The target is a MobA/MobL family protein from Alphaproteobacteria.

Target sequence: MYERTGAVHDYTRKSDIQHSEIMAPEGAPDWSLDRPALWNAVEASERRKNAQLAREVQLALPRELDADRQIALLRGFVRDEFVSRGMAADFPLHDHTGDGQAQPNAHVMLTMRSIDKTGFGLKVRDWRR

Starting nanobody, numbered sequentially rather than by an antibody scheme: QVQLVESGGGLVRTGGSLRLSCAASGSITSDPTTKWYRQAPGLQREWIATISSEGVGAYASSVEGRFTGSRENEETVYLYLNNLEPEDTAVYYCEVVDKTLKESYWGQGTQVTVSS

The two are predicted to dock like this:
């Protein structure tokens, strides 16, 4: 059960989810792909009361592409920019419809620490590259 | 060889807007990714945005909804800074990553100052 924060939000309450996925590095444990298990493990791995549990990144996708291409771009970007550095990424893709036009986006939650077959490692400090 | 120039910084009041430019001189082979960073006095440099060659924009939560990137072409990317706050005061840098050559190029930075 995940109880400490709202870090794992119910993105489905707005009924605008186009795609939802957890991506983890090759060889990561099976539990890392189960959303409650992943984020409960993240919380358990941080001992301090005020520890940052996740990094949040907002992704905007080209609206002129169809959904399949938007998902492909999203997955590729997340893999190349975040997962390749050892982080697990939890990302739904949302439509934000303003004046009747879809604005596809994703609010990506990234683990602070790298993850491999043995579990969590060191905090990833150079993920911005 | 690629040289980058950031421009568009300046002094604005809280709530104001600026448009930063990252312009490359020289040839970029293909698939450039432009990343934006800022460094406030006494702080570590902070990543704030990435604009991929394929049009994906990624934004740190600190600037989400206020900053928007736009690629004009392979050489030029803009970063629109809206609803600026004093906490946005920093030197802003762009980095261009050429994925084919696996090389990274940096500009010298442009100062943004937001007054109360």
């Amino acid at each position: 059960m995940y109880e400490r924060t709202g870090a794992v939000h119910d993105y489905t309450r707005k009924s605008d989810i186009q795609h939802s996925e957890i991506m983890a590095p090759e060889g990561a444990p099976d539990w890392s792909l189960d959303r409650p298990a992943l984020w409960n493990a993240v919380e358990a791995s941080e001992r301090r009361k005020n520890a940052q549990l996740a990094r949040e990144v907002q992704l905007a996708l080209p609206r002129e592409l169809d959904a399949d291409r938007q998902i492909a771009l999203l997955r590729g970007f997340v893999r190349d920019e975040f997962v390749s550095r050892g982080m697990a990424a939890d990302f739904p893709l949302h439509d934000h419809t303003g004046d009747g036009q879809a604005q596809p986006n994703a609010h990506v939650m990234l683990t602070m620490r790298s993850i491999d077959k043995t579990g969590f490692g060191l905090k990833v400090r150079d993920w911005r590259r | 060889q690629v040289q980058l120039v950031e421009s568009g910084g300046g002094l604005v009041r809280t709530g104001g807007s600026l448009r930063l430019s990252c312009a490359a001189s020289g040839s970029i082979t293909s698939d450039p990714t432009t990343k934006w960073y800022r460094q406030a006095p006494g702080l570590q440099r902070e990543w704030i945005a990435t604009i991929s060659s394929e049009g994906v924009g990624a934004y740190a939560s600190s600037v989400e909804g206020r900053f928007t990137g736009s690629r004009e072409n392979e050489e030029t990317v803009y970063l629109y800074l809206n609803n600026l706050e004093p906490e946005d005061t920093a030197v802003y840098y762009c980095e261009v990553v050429d994925k084919t050559l696996k090389e990274s190029y940096w500009g010298q930075g442009t100062q943004v100052t937001v007054s109360s």

All structures and binding effects described here are computed, and none has been measured.

The first mutant is Y59D, in CDR2. The binder's Tyr59 forms a backbone-to-backbone hydrogen bond with the target's Gln58. With Y59D, the predicted hold of the binder on the target loosens. Asp59 keeps the hydrogen bond, but the binder's framework Glu64 no longer rests against Gln58. Since the backbone pairing survives, the cost probably comes from trading a large aromatic ring for a short, charged side chain.

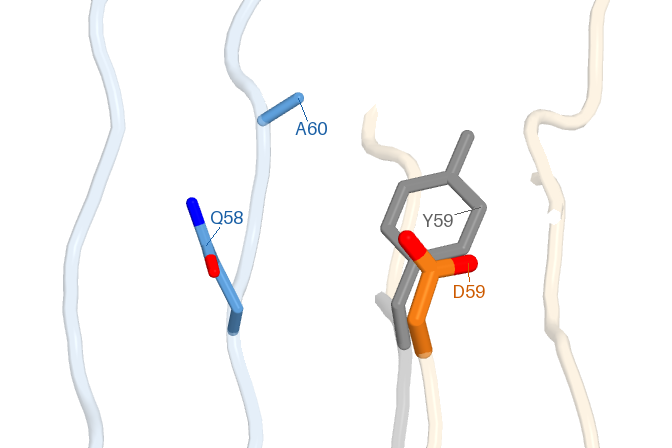
Y59D beside the target's Gln58 and Ala60, with the old side chain in gray, the new one in orange and target residues in blue. Only one of the repeated predictions is pictured each time, with dashes for its possible hydrogen bonds; the text goes by what most predictions agree on, which may be fewer bonds.

Y59L puts a leucine at the same position, where the tyrosine's main chain pairs with the target's Gln58. Against the running best, still the starting design, it is predicted to be weaker. The backbone bond again remains, so the contacts don't explain the drop. Hydrophobicity alone is apparently no substitute for tyrosine, whose flat ring may help support this stretch of CDR2.

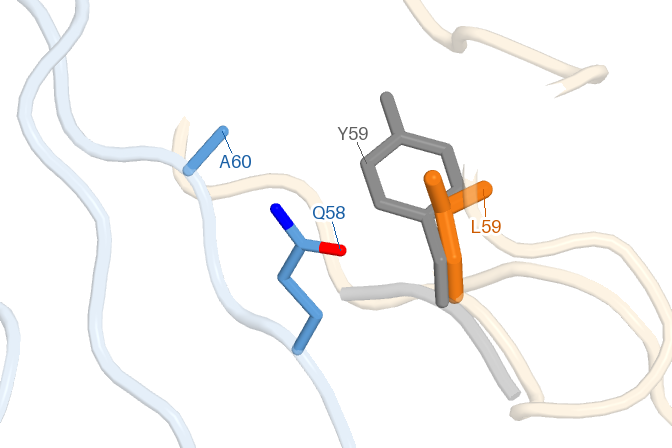
Y59L with the target's Gln58 and Ala60.

S104H changes a CDR3 serine that has no lasting contact with the target. Versus the running best, this mutant is probably an equally good binder. His104 finds no steady partner either. The binder's framework Trp47 gains a backbone hydrogen bond with the target's Arg128, to no evident benefit, and Ser104 stays.

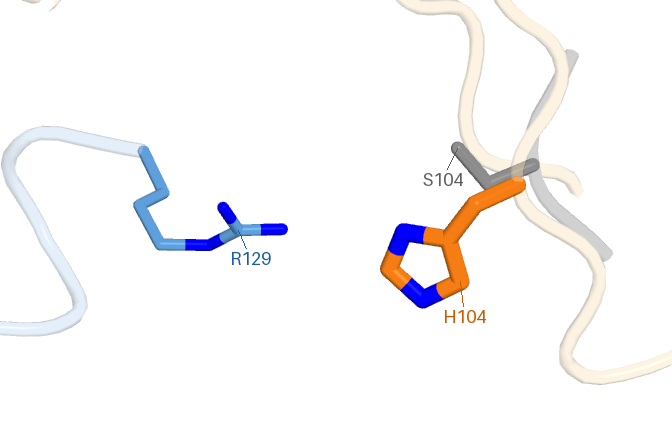
S104H and the target's Arg129.

Y59R returns to the tyrosine paired with the target's Gln58. With Y59R in place, computed binding is far weaker than for the running best. The mutant cannot be placed reliably on the target, so there are no new contacts to read. An acidic, an aliphatic and a basic residue have now all fallen short here, which suggests that the tyrosine side chain matters even though the hydrogen bond belongs to the backbone.

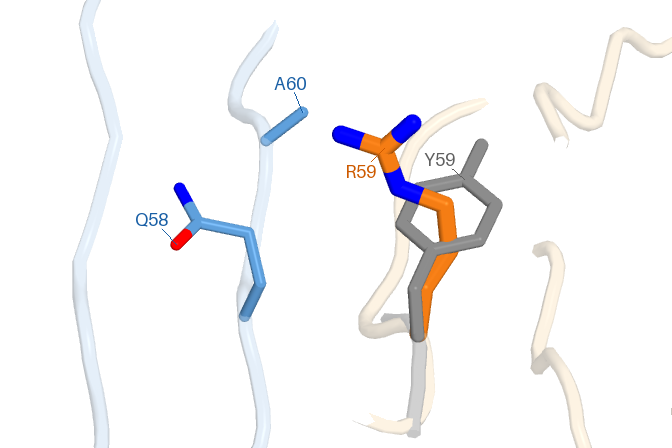
Y59R laid onto the earlier design's pose, near the target's Gln58 and Ala60.

E54Q removes the charge from a CDR2 glutamate that lies against the target's Leu73. The modelled hold on the target is essentially unchanged. Gln54 touches the same leucine, and the binder's Lys99 picks up a salt bridge with the target's Glu81. The charge at position 54 seems to count for little, as one might expect opposite a nonpolar side chain. The change is not kept.

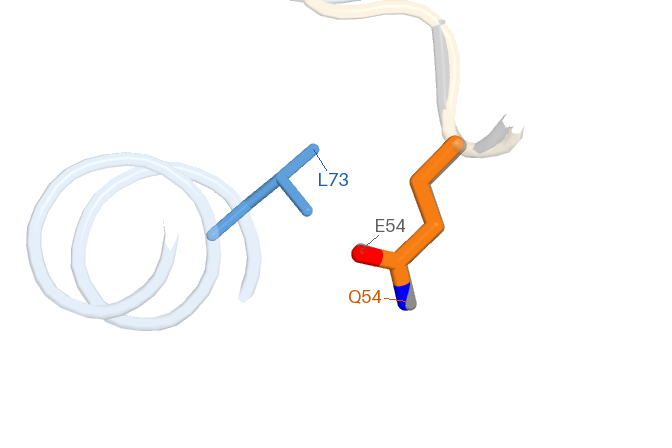
E54Q next to the target's Leu73.

G55R adds a long, basic side chain to CDR2, where the glycine only grazes the target's Ala60 and Pro62. Compared with the running best, the prediction is stronger binding. Arg55 forms a salt bridge with the target's own Glu64, while the binder's Lys35 comes close to the like charge of the target's Arg129. The new ion pair plausibly outweighs that repulsion. This mutant becomes the running best.

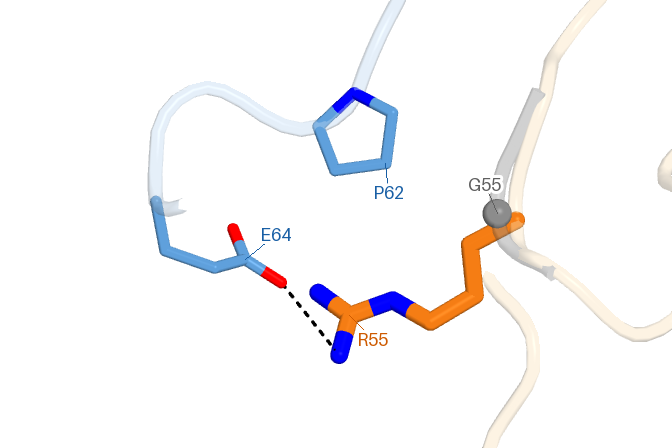
G55R with the target's Pro62 and Glu64.

S52K replaces a small CDR2 residue that sits against the target's Phe77. Versus the running best, it is expected to be much the weaker binder, and no dependable binding arrangement emerges. Serine probably fits because it is small. Lysine would need more room, and would bring a charge up against an aromatic surface.

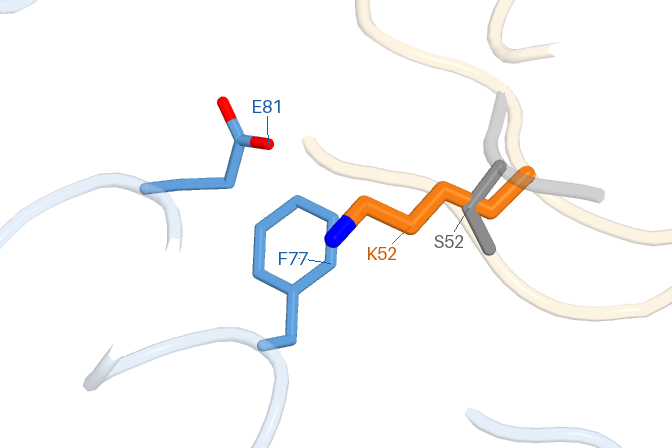
S52K laid onto the earlier design's pose, near the target's Phe77 and Glu81.

The next mutant combines K35W, R55E, V56I and Y59F. The binder's Lys35, in CDR1, forms a salt bridge with the target's Glu81 and lies near its Arg85 and Arg129. Arg55 pairs with the target's Glu64, Val56 nestles against the target's Leu61, Leu73 and Phe77, and Tyr59 makes the backbone bond to Gln58. With these changes in place, predicted binding is far weaker than for the running best, and the model gives no trustworthy complex. The mutant removes the basic partners of the target's Glu81 and Glu64 and sets an acid opposite the latter, which could account for the loss. No single change can be blamed, though, and the conservative V56I and Y59F cannot be judged separately.

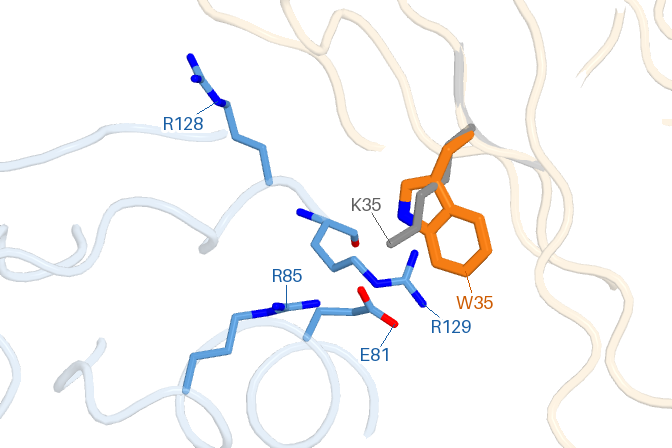
K35W, one of the combined changes, laid onto the earlier design's pose among the target's Glu81, Arg85, Arg128 and Arg129.

V56S alters only the CDR2 valine that contacts the target's Leu61, Leu73 and Phe77. The computed hold on the target loosens sharply, leaving the binder without a well-defined position. Those target residues form a hydrophobic patch, and serine would likely cover less of it while burying a hydroxyl in nonpolar surroundings.

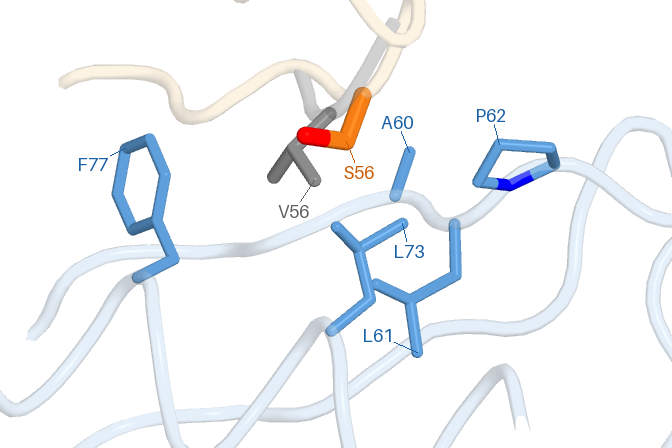
V56S laid onto the earlier design's pose, with the target's Leu61, Leu73 and Phe77.

V56N swaps the same valine, on the same patch, for asparagine. Against the running best, it is predicted to be far weaker, and its placement is again uncertain. Asparagine is closer to valine in bulk than serine is, so size alone is unlikely to be the trouble. Both results suggest that this site needs a nonpolar side chain.

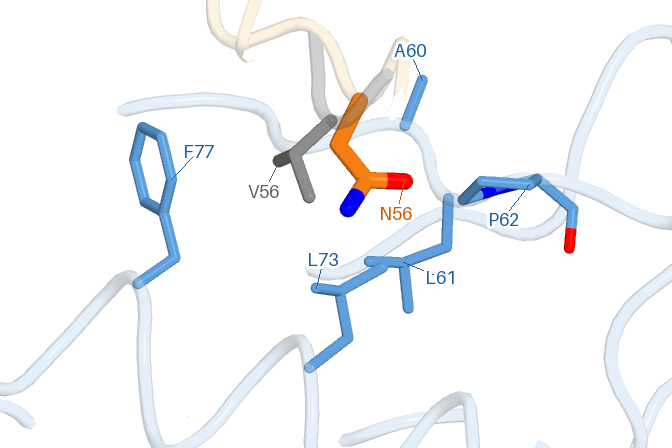
V56N laid onto the earlier design's pose, facing the target's Leu61, Leu73 and Phe77.

K35Y, V56Y, G57M and A58V come together in the next mutant. The binder's Lys35 pairs with the target's Glu81, and Val56 sits on the hydrophobic patch. In CDR2, Gly57 makes a backbone hydrogen bond with the target's Ala60, and Ala58 touches its Phe77. Versus the running best, this is probably a far weaker binder, with no convincing fit to the target. Every change adds bulk, so crowding is a reasonable guess, as is the loss of the lysine's salt bridge. Their separate effects are unknown.

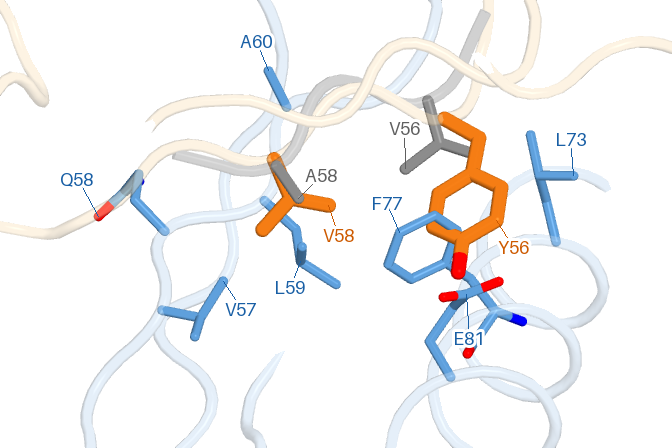
V56Y and A58V laid onto the earlier design's pose, with target residues including Leu59, Leu73 and Phe77.

Another mutant carries T29S, R55G, G57I and L101K. The binder's Thr29 in CDR1 and Leu101 in CDR3 have no steady target contacts, Arg55 pairs with the target's Glu64, and Gly57 bonds through its backbone to Ala60. With these in place, modelled binding is stronger than for the running best. Ser29 and Lys101 also stay clear of the target, the restored Gly55 only brushes Ala60, Pro62 and Gln103, and Ile57 keeps the backbone bond.

Elsewhere, the binder's Val56 regains contact with the target's Leu59, its Lys99 pairs with the target's Asp80, and its Lys35 moves away from Arg129. The binder's Glu64 loses a hydrogen bond to the target's His107, and its Glu95 loses a salt bridge with Arg129. Isoleucine favors an extended backbone far more than glycine does, so it may steady the pairing with the target's strand, although no change is isolated here. The Arg55 salt bridge is evidently dispensable in this setting. All these changes pass into the new running best.

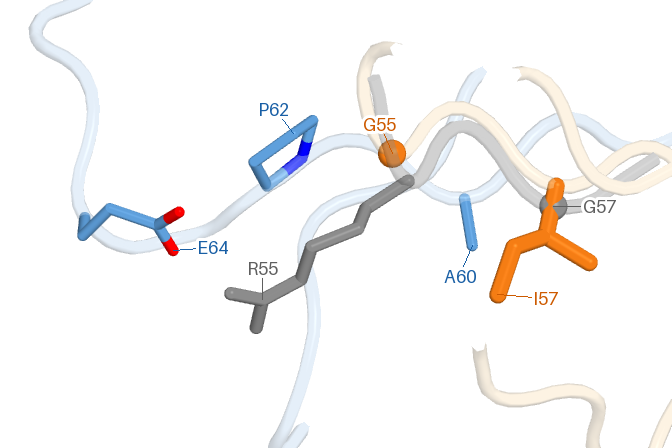
G57I and R55G with the target's Ala60, Pro62 and Glu64.

I57V trims a carbon from the new isoleucine, whose backbone pairs with the target's Ala60. The predicted hold on the target is about the same. Val57 preserves the bond, consistent with the shared β-branched shape mattering more than the extra carbon. Ile57 is retained.

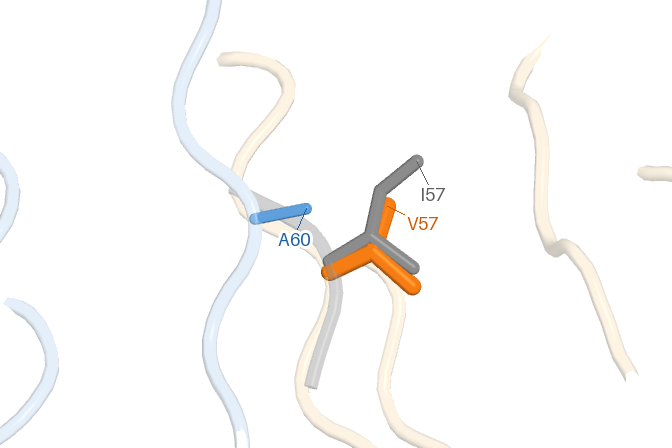
I57V beside the target's Ala60.

E54Y places an aromatic ring where the binder's glutamate touches the target's Leu73. Compared with the running best, computed binding is stronger. Tyr54 contacts Phe77 as well as Leu73. The binder's Lys35 is no longer close to the target's Arg85, and its Lys99 gives up the salt bridge with Asp80. Since glutamine made no difference earlier, the gain likely comes from covering more of the hydrophobic patch rather than from losing the charge. This mutant is the new running best.

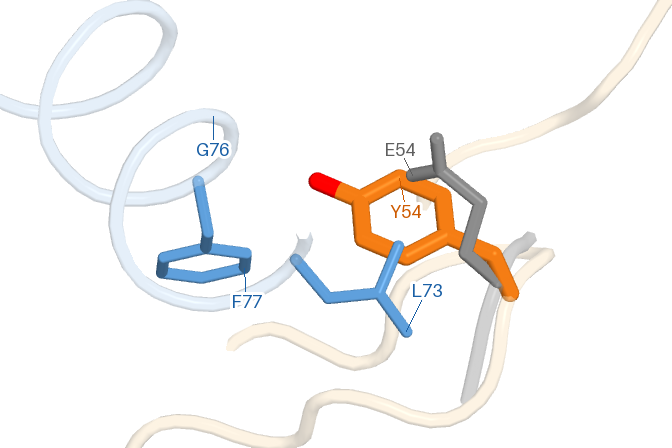
E54Y with the target's Leu73, Gly76 and Phe77.

A58I enlarges the binder's alanine that lies against the target's Leu59 and Phe77. Versus the running best, it is expected to be a far weaker binder, and no reliable complex is obtained. Isoleucine suits these neighbors chemically, so the likely problem is space. Ala58 lies between backbone-paired residues, where extra bulk could push the strands apart. The earlier mutant containing A58V fits this reading without proving it.

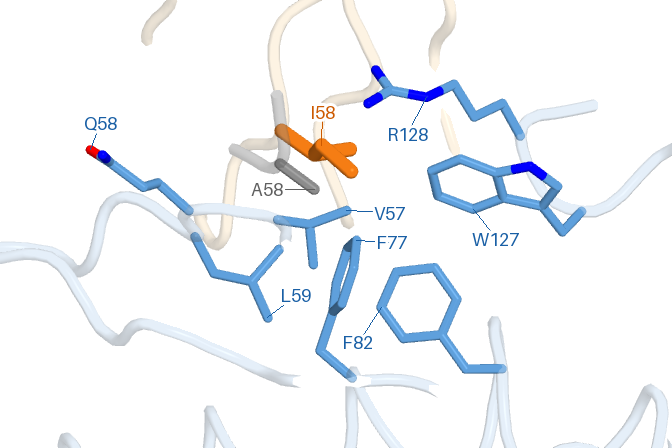
A58I laid onto the earlier design's pose, among target residues including Leu59, Phe77 and Phe82.

Y54L exchanges the tyrosine touching the target's Leu73 and Phe77 for leucine. With Y54L in place, predicted binding is weaker than for the running best. Leu54 keeps Leu73 but loses Phe77, and the binder's Lys35 again approaches the target's Arg85. Glutamate, glutamine and leucine all contact Leu73 without Phe77, so the ring's reach to the phenylalanine appears to be what sets tyrosine apart. Tyr54 stays.

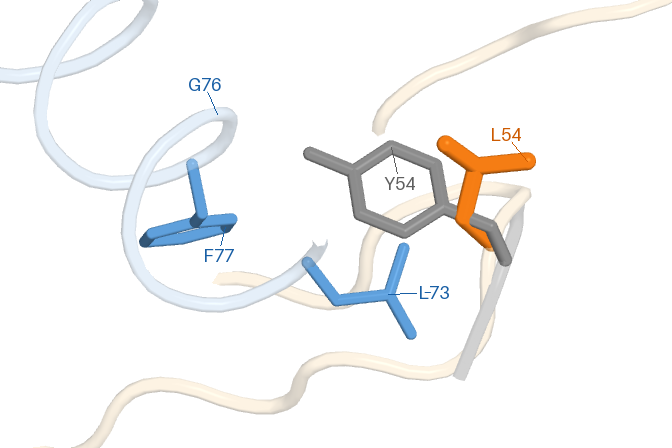
Y54L with the target's Leu73, Gly76 and Phe77.

The best design overall is the E54Y mutant, which differs from the start by T29S, E54Y, G57I and L101K. It is predicted to bind far more strongly than the starting nanobody, and its interface is modelled with confidence.

Final sequence: QVQLVESGGGLVRTGGSLRLSCAASGSISSDPTTKWYRQAPGLQREWIATISSYGVIAYASSVEGRFTGSRENEETVYLYLNNLEPEDTAVYYCEVVDKTKKESYWGQGTQVTVSS

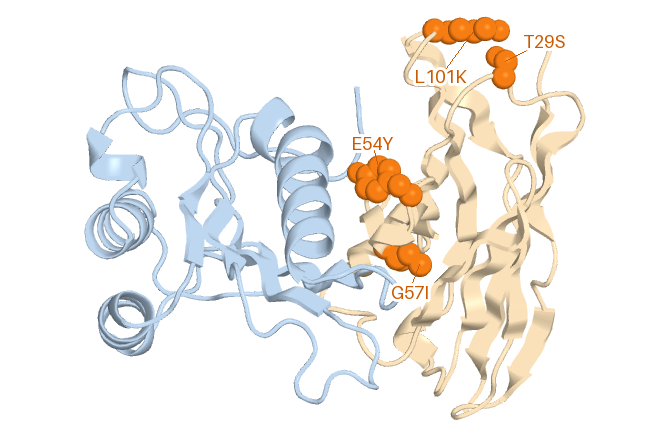
The whole final complex, with the target in pale blue, the binder in pale orange and the side chains that differ from the start as orange spheres.

The predictions favor a binder whose CDR2 pairs with the target's strand at Gln58 and Ala60 while covering the hydrophobic patch of Leu59, Leu61, Leu73 and Phe77. On the binder, that means tyrosine at 54 to reach Phe77, a compact nonpolar valine at 56, small residues at 52 and 58, and tyrosine at 59. Isoleucine and valine serve equally well at 57. Around this core, the final model has the binder's Lys35 and Lys99 pairing with the target's Glu81, and its Arg45, Trp47 and Trp106 lying against the target's Asp126–Trp127 loop, though none of these was changed alone. Arginine at 55 helps in one setting, but the best design does without it.

The predictions disfavor polar residues at binder position 56, lysine at 52, isoleucine at 58, and aspartate, leucine or arginine at 59. They suggest adding nonpolar surface where there is room beside the target's Phe77, and keeping the tightly enclosed positions small.